Biochemist: A tyrosine sits on a helix of our target, a Bacillus phage protein, near a histidine-bearing loop and some greasy strands. The binder is a nanobody, and both chains are numbered sequentially.

Target: MTRKEQFMELMKMTAIKGMTVFYFGVKMKDFPQEELIVNHVDNLDKKLEYIDKTYNDDMKHASGMVEITSFGHSLDMTTMPDDVIYEFDEEN

Starting binder: QVQLVESGGGLVQAGASLRLSCAASGSISTGILSFMGWYRQAPGKQRELVAAIRLKNGATNYADSVKGRFTISRDRAKNMVYLQMNSLKPEDTAVYYCNFLNISSEYDIESWGQGTQVTVSS

Predicted structure:
Amino acid sequence: MTRKEQFMELMKMTAIKGMTVFYFGVKMKDFPQEELIVNHVDNLDKKLEYIDKTYNDDMKHASGMVEITSFGHSLDMTTMPDDVIYEFDEEN
Amino acid sequence: QVQLVESGGGLVQAGASLRLSCAASGSISTGILSFMGWYRQAPGKQRELVAAIRLKNGATNYADSVKGRFTISRDRAKNMVYLQMNSLKPEDTAVYYCNFLNISSEYDIESWGQGTQVTVSS
């Protein structure tokens, strides 16, 4: 299962599991800190459509400047993720 | 929103140089997750990255096929991004598009220009 498939499978379950927030960590080229992007579930379909079109199977952005490195979902949009943070399985 | 207008394309012979310009208007965020870049699309091919620049710190990325020949640069005061294209080859023939991307917590902002044709004859 590709990284993109792992990401998409989990994210599509956000609303079904009653979660109101989804999030993903990004790393930028030449920047050591992961930045967390947090979104309300109302934006899920639109955000996933955009990510599907603009990130490759390794979850690297077409610009070569950004990579999605972690992901998850949560009940509360106002706090950092406190439930589950997933990292990609490297089974290839 | 951000509007982008490309200029500087044309017909040149192999080995020539061109400089593409991209004028940006509207509200441009220069936060950590803001980028501008150039992409190109040749007939019958997918749009591909040419060069990108991170607005916060000026870090760049280039497609392997253009490294050493093309240079992306930015004039922050004029909201301009440039692509200097040297040693042009027929393989560089394409429509060149300017792109702006801001990745945000609410939604991604992405804008594309109309494109400018670059044709390199052998």
């Amino acid at each position: 299962m590709t990284r993109k498939e792992q990401f998409m499978e989990l994210m599509k379950m956000t609303a079904i599991k009653g979660m109101t927030v989804f999030y993903f960590g990004v790393k930028m080229k030449d920047f050591p800190q992961e930045e967390l992007i947090v979104n309300h579930v109302d934006n899920l379909d639109k955000k996933l459509e955009y990510i599907d079109k603009t990130y490759n199977d390794d979850m690297k952005h077409a610009s070569g400047m950004v990579e999605i490195t972690s992901f998850g979902h949560s009940l509360d949009m106002t706090t950092m993720p406190d439930d589950v943070i997933y990292e990609f399985d490297e089974e290839n | 929103q951000v509007q982008l207008v490309e200029s500087g394309g044309g017909l040149v012979q192999a080995g020539a140089s061109l400089r593409l310009s991209c004028a940006a208007s509207g509200s441009i965020s220069t936060g950590i997750l803001s980028f501008m870049g150039w992409y190109r699309q040749a007939p019958g091919k997918q749009r591909e990255l040419v060069a990108a620049i991170r607005l916060k710190n000026g870090a760049t990325n280039y497609a392997d096929s253009v490294k050493g020949r093309f240079t992306i640069s930015r004039d922050r005061a004029k909201n301009m991004v440039y692509l200097q294209m040297n040693s042009l080859k027929p393989e560089d023939t394409a429509v060149y598009y300017c792109n702006f991307l801001n990745i945000s917590s609410e939604y991604d902002i992405e804008s594309w220009g109309q494109g400018t044709q670059v044709t390199v004859s052998s």

Structural biologist: Every structure and binding effect here comes from prediction, not a laboratory test. Edited residues are the binder's, and their contacts are the target's.

Biochemist: Ile103, in CDR3, has no assignable contacts because the starting design docks uncertainly. Give me a call on I103W: keep, cut, or indifferent?

Structural biologist: Cut; predicted binding worsens. Docking stays uncertain, so contacts can't explain why.

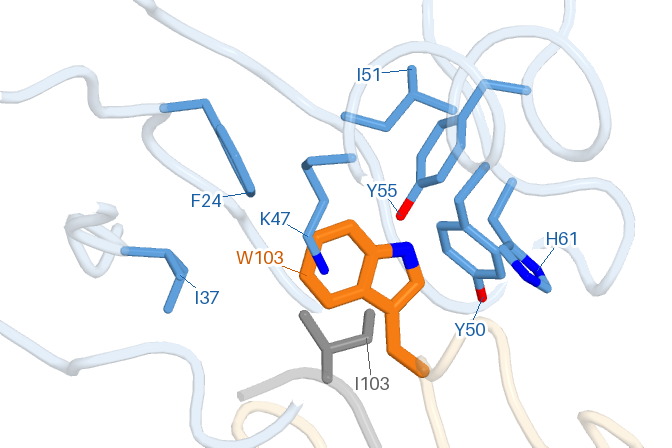
I103W near target Ile37, Tyr50 and Tyr55, with the old side chain gray, the new orange and target residues blue. Only one of the repeated predictions is pictured each time, with dashes for its possible hydrogen bonds; the discussion ignores those that don't recur across predictions.

Biochemist: Leu101, also in CDR3, likewise has no reliable contacts. Does L101E enhance predicted affinity?

Structural biologist: Yes, greatly, and it becomes the current lead. Glu101 packs against Tyr50 and hydrogen-bonds to both Tyr50 and His61. A carboxylate can accept hydrogen bonds where leucine cannot, which probably anchors the pose.

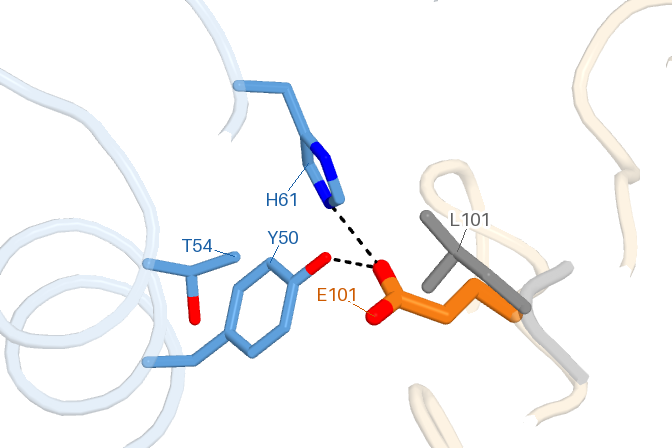
L101E with target Tyr50 and His61.

Biochemist: Ile103 now rests against Val26, Ile37 and Val66, its backbone hydrogen-bonding to Lys47. True or false: with I103V, the binder falls behind the current lead.

Structural biologist: True, it's predicted to bind less well. Valine only grazes its neighbours; one carbon shorter, it likely underfills this hydrophobic patch.

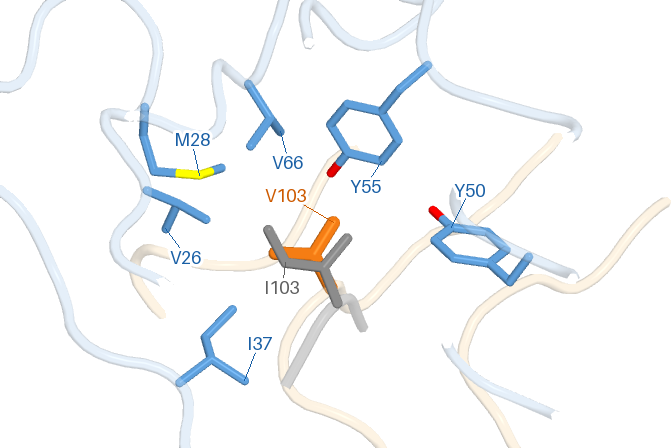
I103V with target Val26, Ile37 and Val66.

Biochemist: Arg54, in CDR2, lies against Met28 and Met65 and hydrogen-bonds to Lys29's backbone. If R54S were built, would it beat the current lead?

Structural biologist: Most likely, yes; predicted binding improves, so we carry it forward with L101E. Serine merely brushes Met65, so contacts don't explain the gain. Perhaps the long, charged arginine cost more to accommodate than it returned.

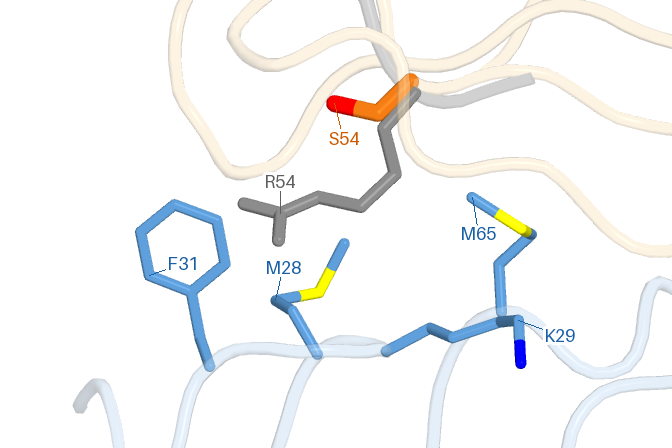
R54S with target Met28, Lys29 and Met65.

Biochemist: Asn102, in CDR3, makes no lasting target contact. Is N102S an improvement or a regression?

Structural biologist: A predicted regression. Serine makes none either, but the binder's neighbouring Ile103 loses Val26 and its Lys47 hydrogen bond. Asparagine may help shape the loop.

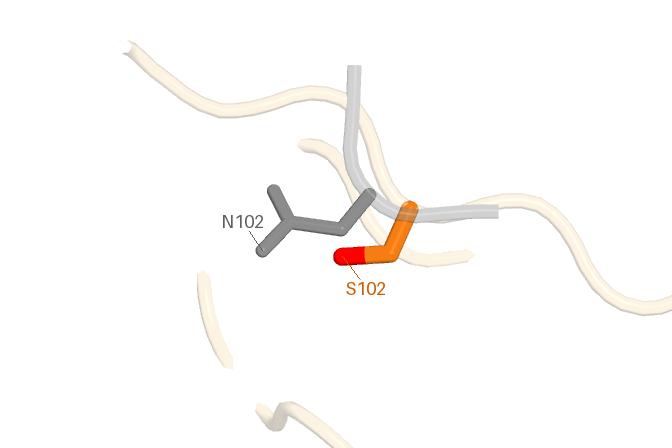
N102S, with no target residue close enough to draw.

Biochemist: Back to Ile103, on Val26, Ile37 and Val66. Your call on I103Y?

Structural biologist: Cut; modelled binding weakens. Tyrosine reaches Phe24 and hydrogen-bonds to Tyr50 and Tyr55, but leaves both valines, while the binder's Ser104 loses Ile37 and Asn39. The ring seems to gain contacts at the expense of the loop's fit.

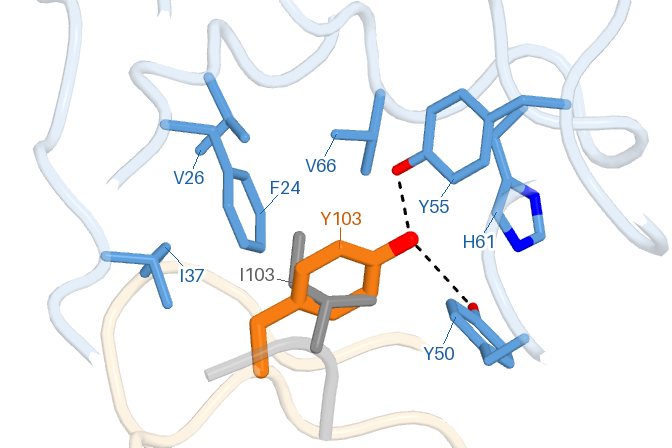
I103Y with target Phe24, Ile37, Tyr50 and Tyr55.

Biochemist: Leu33, in CDR1, packs against Met28 and Ile37. Does the L33R mutant show enhanced affinity?

Structural biologist: No, the prediction is diminished affinity. Arginine keeps both contacts and adds a salt bridge to Glu35, yet the binder's Ile32 loses its contacts and Glu101 stops packing on Tyr50. An exposed salt bridge may not repay that disturbance.

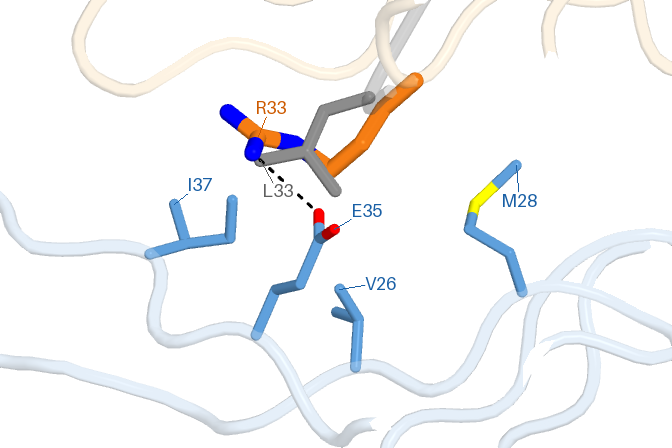
L33R with target Met28, Glu35 and Ile37.

Biochemist: The binder's Phe35, in CDR1, nestles among Met28, His61, Ser63, Met65 and Val66. True or false: F35W binds less well than the current lead.

Structural biologist: True, as predicted. Tryptophan keeps those neighbours and adds a hydrogen bond to Ser63, but the binder's Ser104 loses Ile37 and Asn39. The larger ring may nudge the binder out of position.

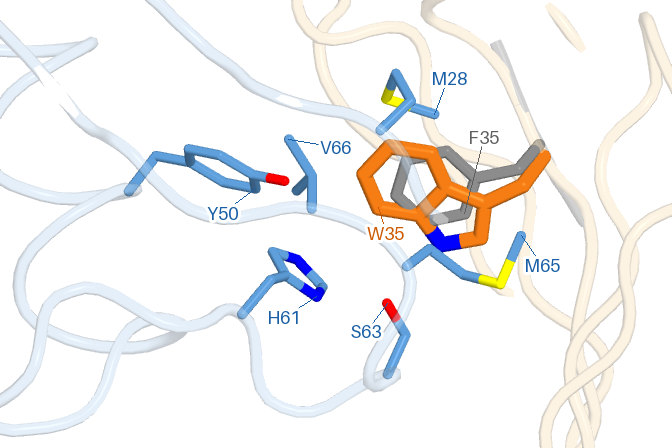
F35W with target Met28, His61, Ser63, Met65 and Val66.

Biochemist: Ala59, in CDR2, touches Asp30. Would an A59I mutant beat the current lead?

Structural biologist: Probably not; they're predicted to be even, so alanine stays. Isoleucine trades Asp30 for Lys29 and Phe31, suggesting room for bulk but little reward.

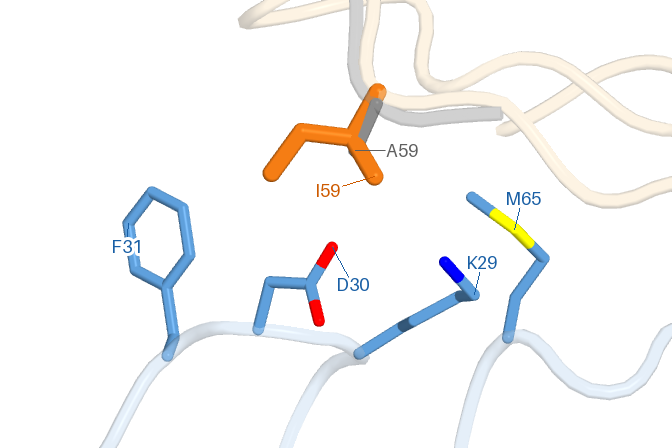
A59I with target Lys29, Asp30 and Phe31.

Biochemist: Consider Phe35 again, in its pocket around Met28 and Met65. Is F35N an improvement or a regression?

Structural biologist: A regression in the model. Asparagine retains only Met65, and the binder's Glu101 loses its His61 hydrogen bond. A small polar group probably leaves this largely hydrophobic pocket unfilled.

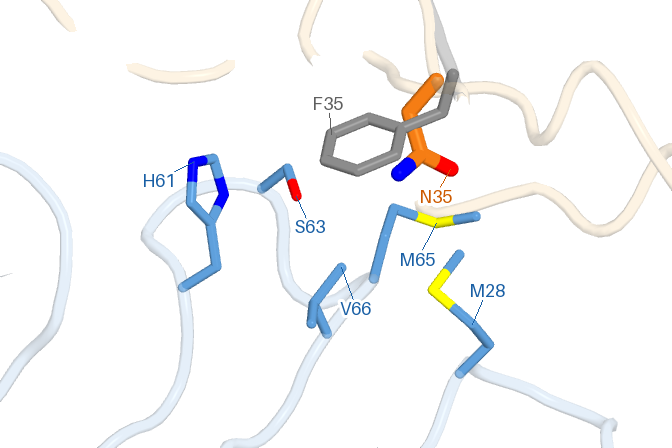
F35N with target Met28, Met65 and Val66.

Biochemist: Ile32, in CDR1, leans on Phe31 and Glu35. Keep, cut, or indifferent on I32V?

Structural biologist: Indifferent; predicted binding is flat, and the current lead stands. Valine holds no persistent contact, so that packing seems dispensable, or is offset as the binder's Leu33 and Lys56 take over those partners.

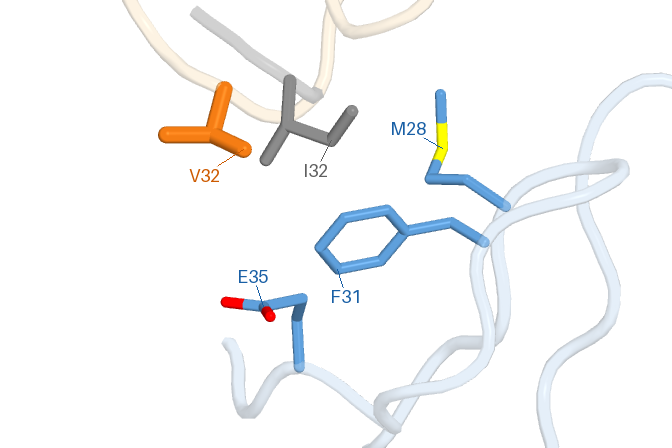
I32V with target Phe31 and Glu35.

Biochemist: Ser104, in CDR3, sits against Ile37 with a backbone hydrogen bond to Asn39. Does S104T enhance affinity?

Structural biologist: No, computed affinity falls. Threonine only skims both residues, and the hydrogen bond is gone. Its extra methyl may keep the backbone from approaching the strand.

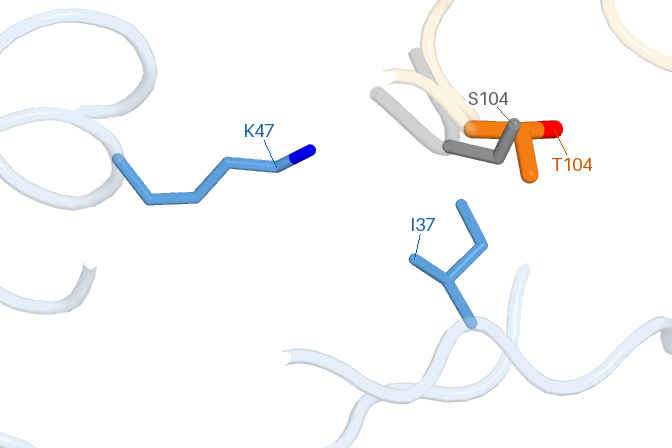
S104T with target Ile37 and Lys47.

Biochemist: Take Ile103, on the patch of Val26, Ile37 and Val66. True or false: I103R binds less well than the current lead.

Structural biologist: True, far less well by prediction. Arginine abandons the patch and packs only against Tyr50. Burying a charge among those hydrophobic side chains would probably be costly.

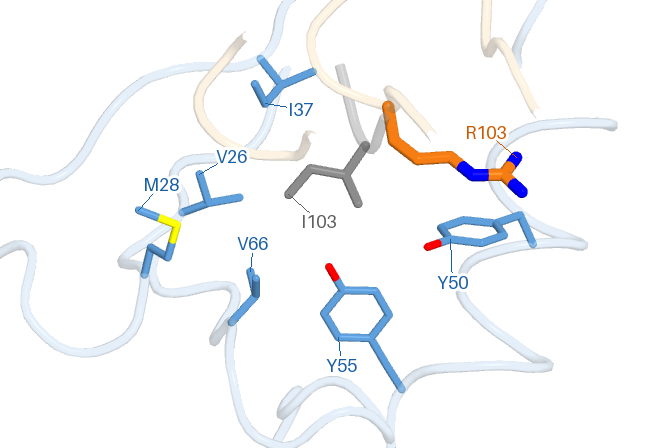
I103R with target Val26, Ile37, Tyr50 and Val66.

Biochemist: The binder's Asn61, in CDR2, touches Lys29 and hydrogen-bonds to Ser63's backbone. If built, would N61S beat the current lead?

Structural biologist: Probably not; the model has them level, so asparagine stays. Serine swaps Lys29 for Gly64 but preserves the hydrogen bond, which may be what matters.

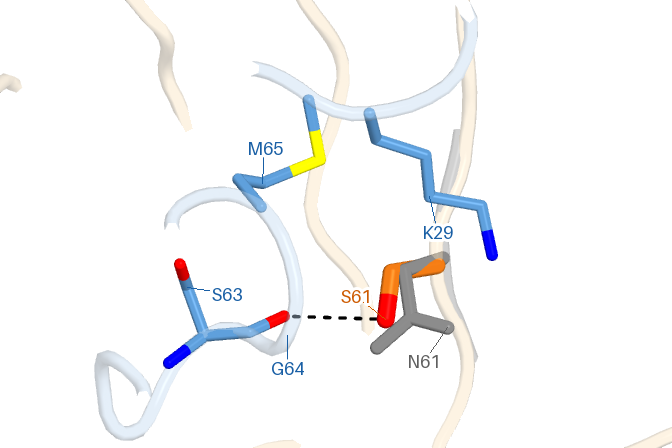
N61S with target Lys29, Ser63 and Gly64.

Biochemist: Asn57, in CDR2, just grazes Lys29 and Phe31. Is N57D an improvement or a regression?

Structural biologist: Neither; it's predicted to be on par, and isn't adopted. Aspartate forms no stable contact, even with Lys29 nearby, so this position looks peripheral.

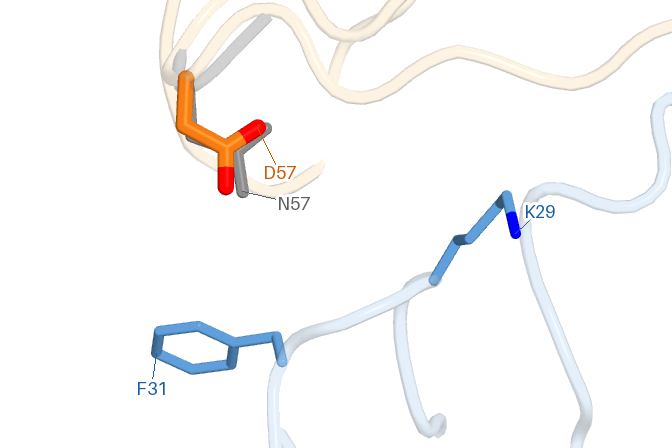
N57D with target Lys29 and Phe31.

Biochemist: Glu101 packs against Tyr50 and hydrogen-bonds to it and His61. What's your call on E101I?

Structural biologist: Cut; predicted binding worsens sharply. Isoleucine makes only glancing contact and can form neither bond. Like the original leucine, it apparently lacks the polar tip this spot needs.

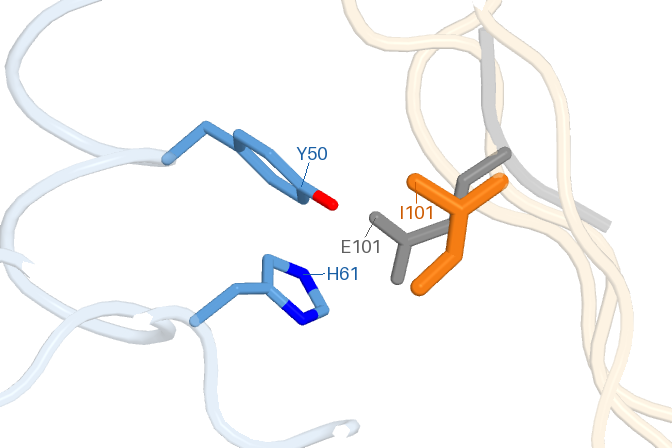
E101I with target Tyr50 and His61.

Biochemist: Return to Asn61, with its Lys29 contact and hydrogen bond to Ser63's backbone. Does N61L enhance affinity?

Structural biologist: No, predicted affinity is greatly diminished. Leucine touches Lys29 and Gly64 but loses the hydrogen bond, and the binder's Phe35 slips off Met28 and Ser63. Since serine was tolerated, the missing polar group is the likely cause.

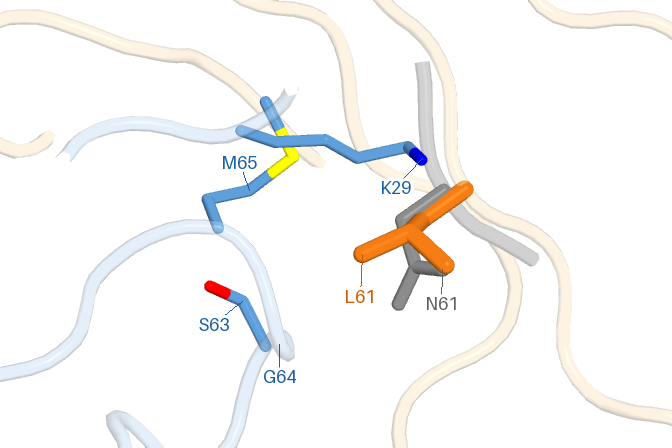
N61L with target Lys29, Ser63 and Gly64.

Biochemist: Which design comes out best?

Structural biologist: The one carrying L101E and R54S. Its predicted binding is far better than the start's, though the modelled interface is only moderately confident.

Final binder: QVQLVESGGGLVQAGASLRLSCAASGSISTGILSFMGWYRQAPGKQRELVAAISLKNGATNYADSVKGRFTISRDRAKNMVYLQMNSLKPEDTAVYYCNFENISSEYDIESWGQGTQVTVSS

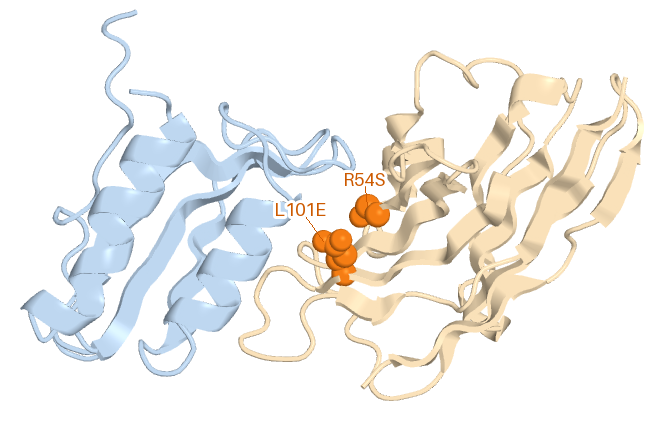
The final complex, with the target pale blue, the binder pale orange and the L101E and R54S side chains as orange spheres.

Biochemist: So what does this target want from a binder?

Structural biologist: The predictions favor a snug hydrophobic core with precisely placed hydrogen bonds. Binder position 101 wants glutamate, facing Tyr50 and His61. Position 103 wants isoleucine on Val26, Ile37 and Val66, and position 35 phenylalanine between Met28 and Met65; smaller and larger replacements fare worse at both. Position 61 needs a small polar side chain for Ser63's backbone. Keep the binder's Leu33, Asn102 and Ser104, and prefer serine to arginine at 54, while 32, 57 and 59 tolerate the changes tried.

Avoid hydrophobic replacements at 101 and 61, arginine at 33 or 103, and chasing extra contacts that unsettle the existing ones.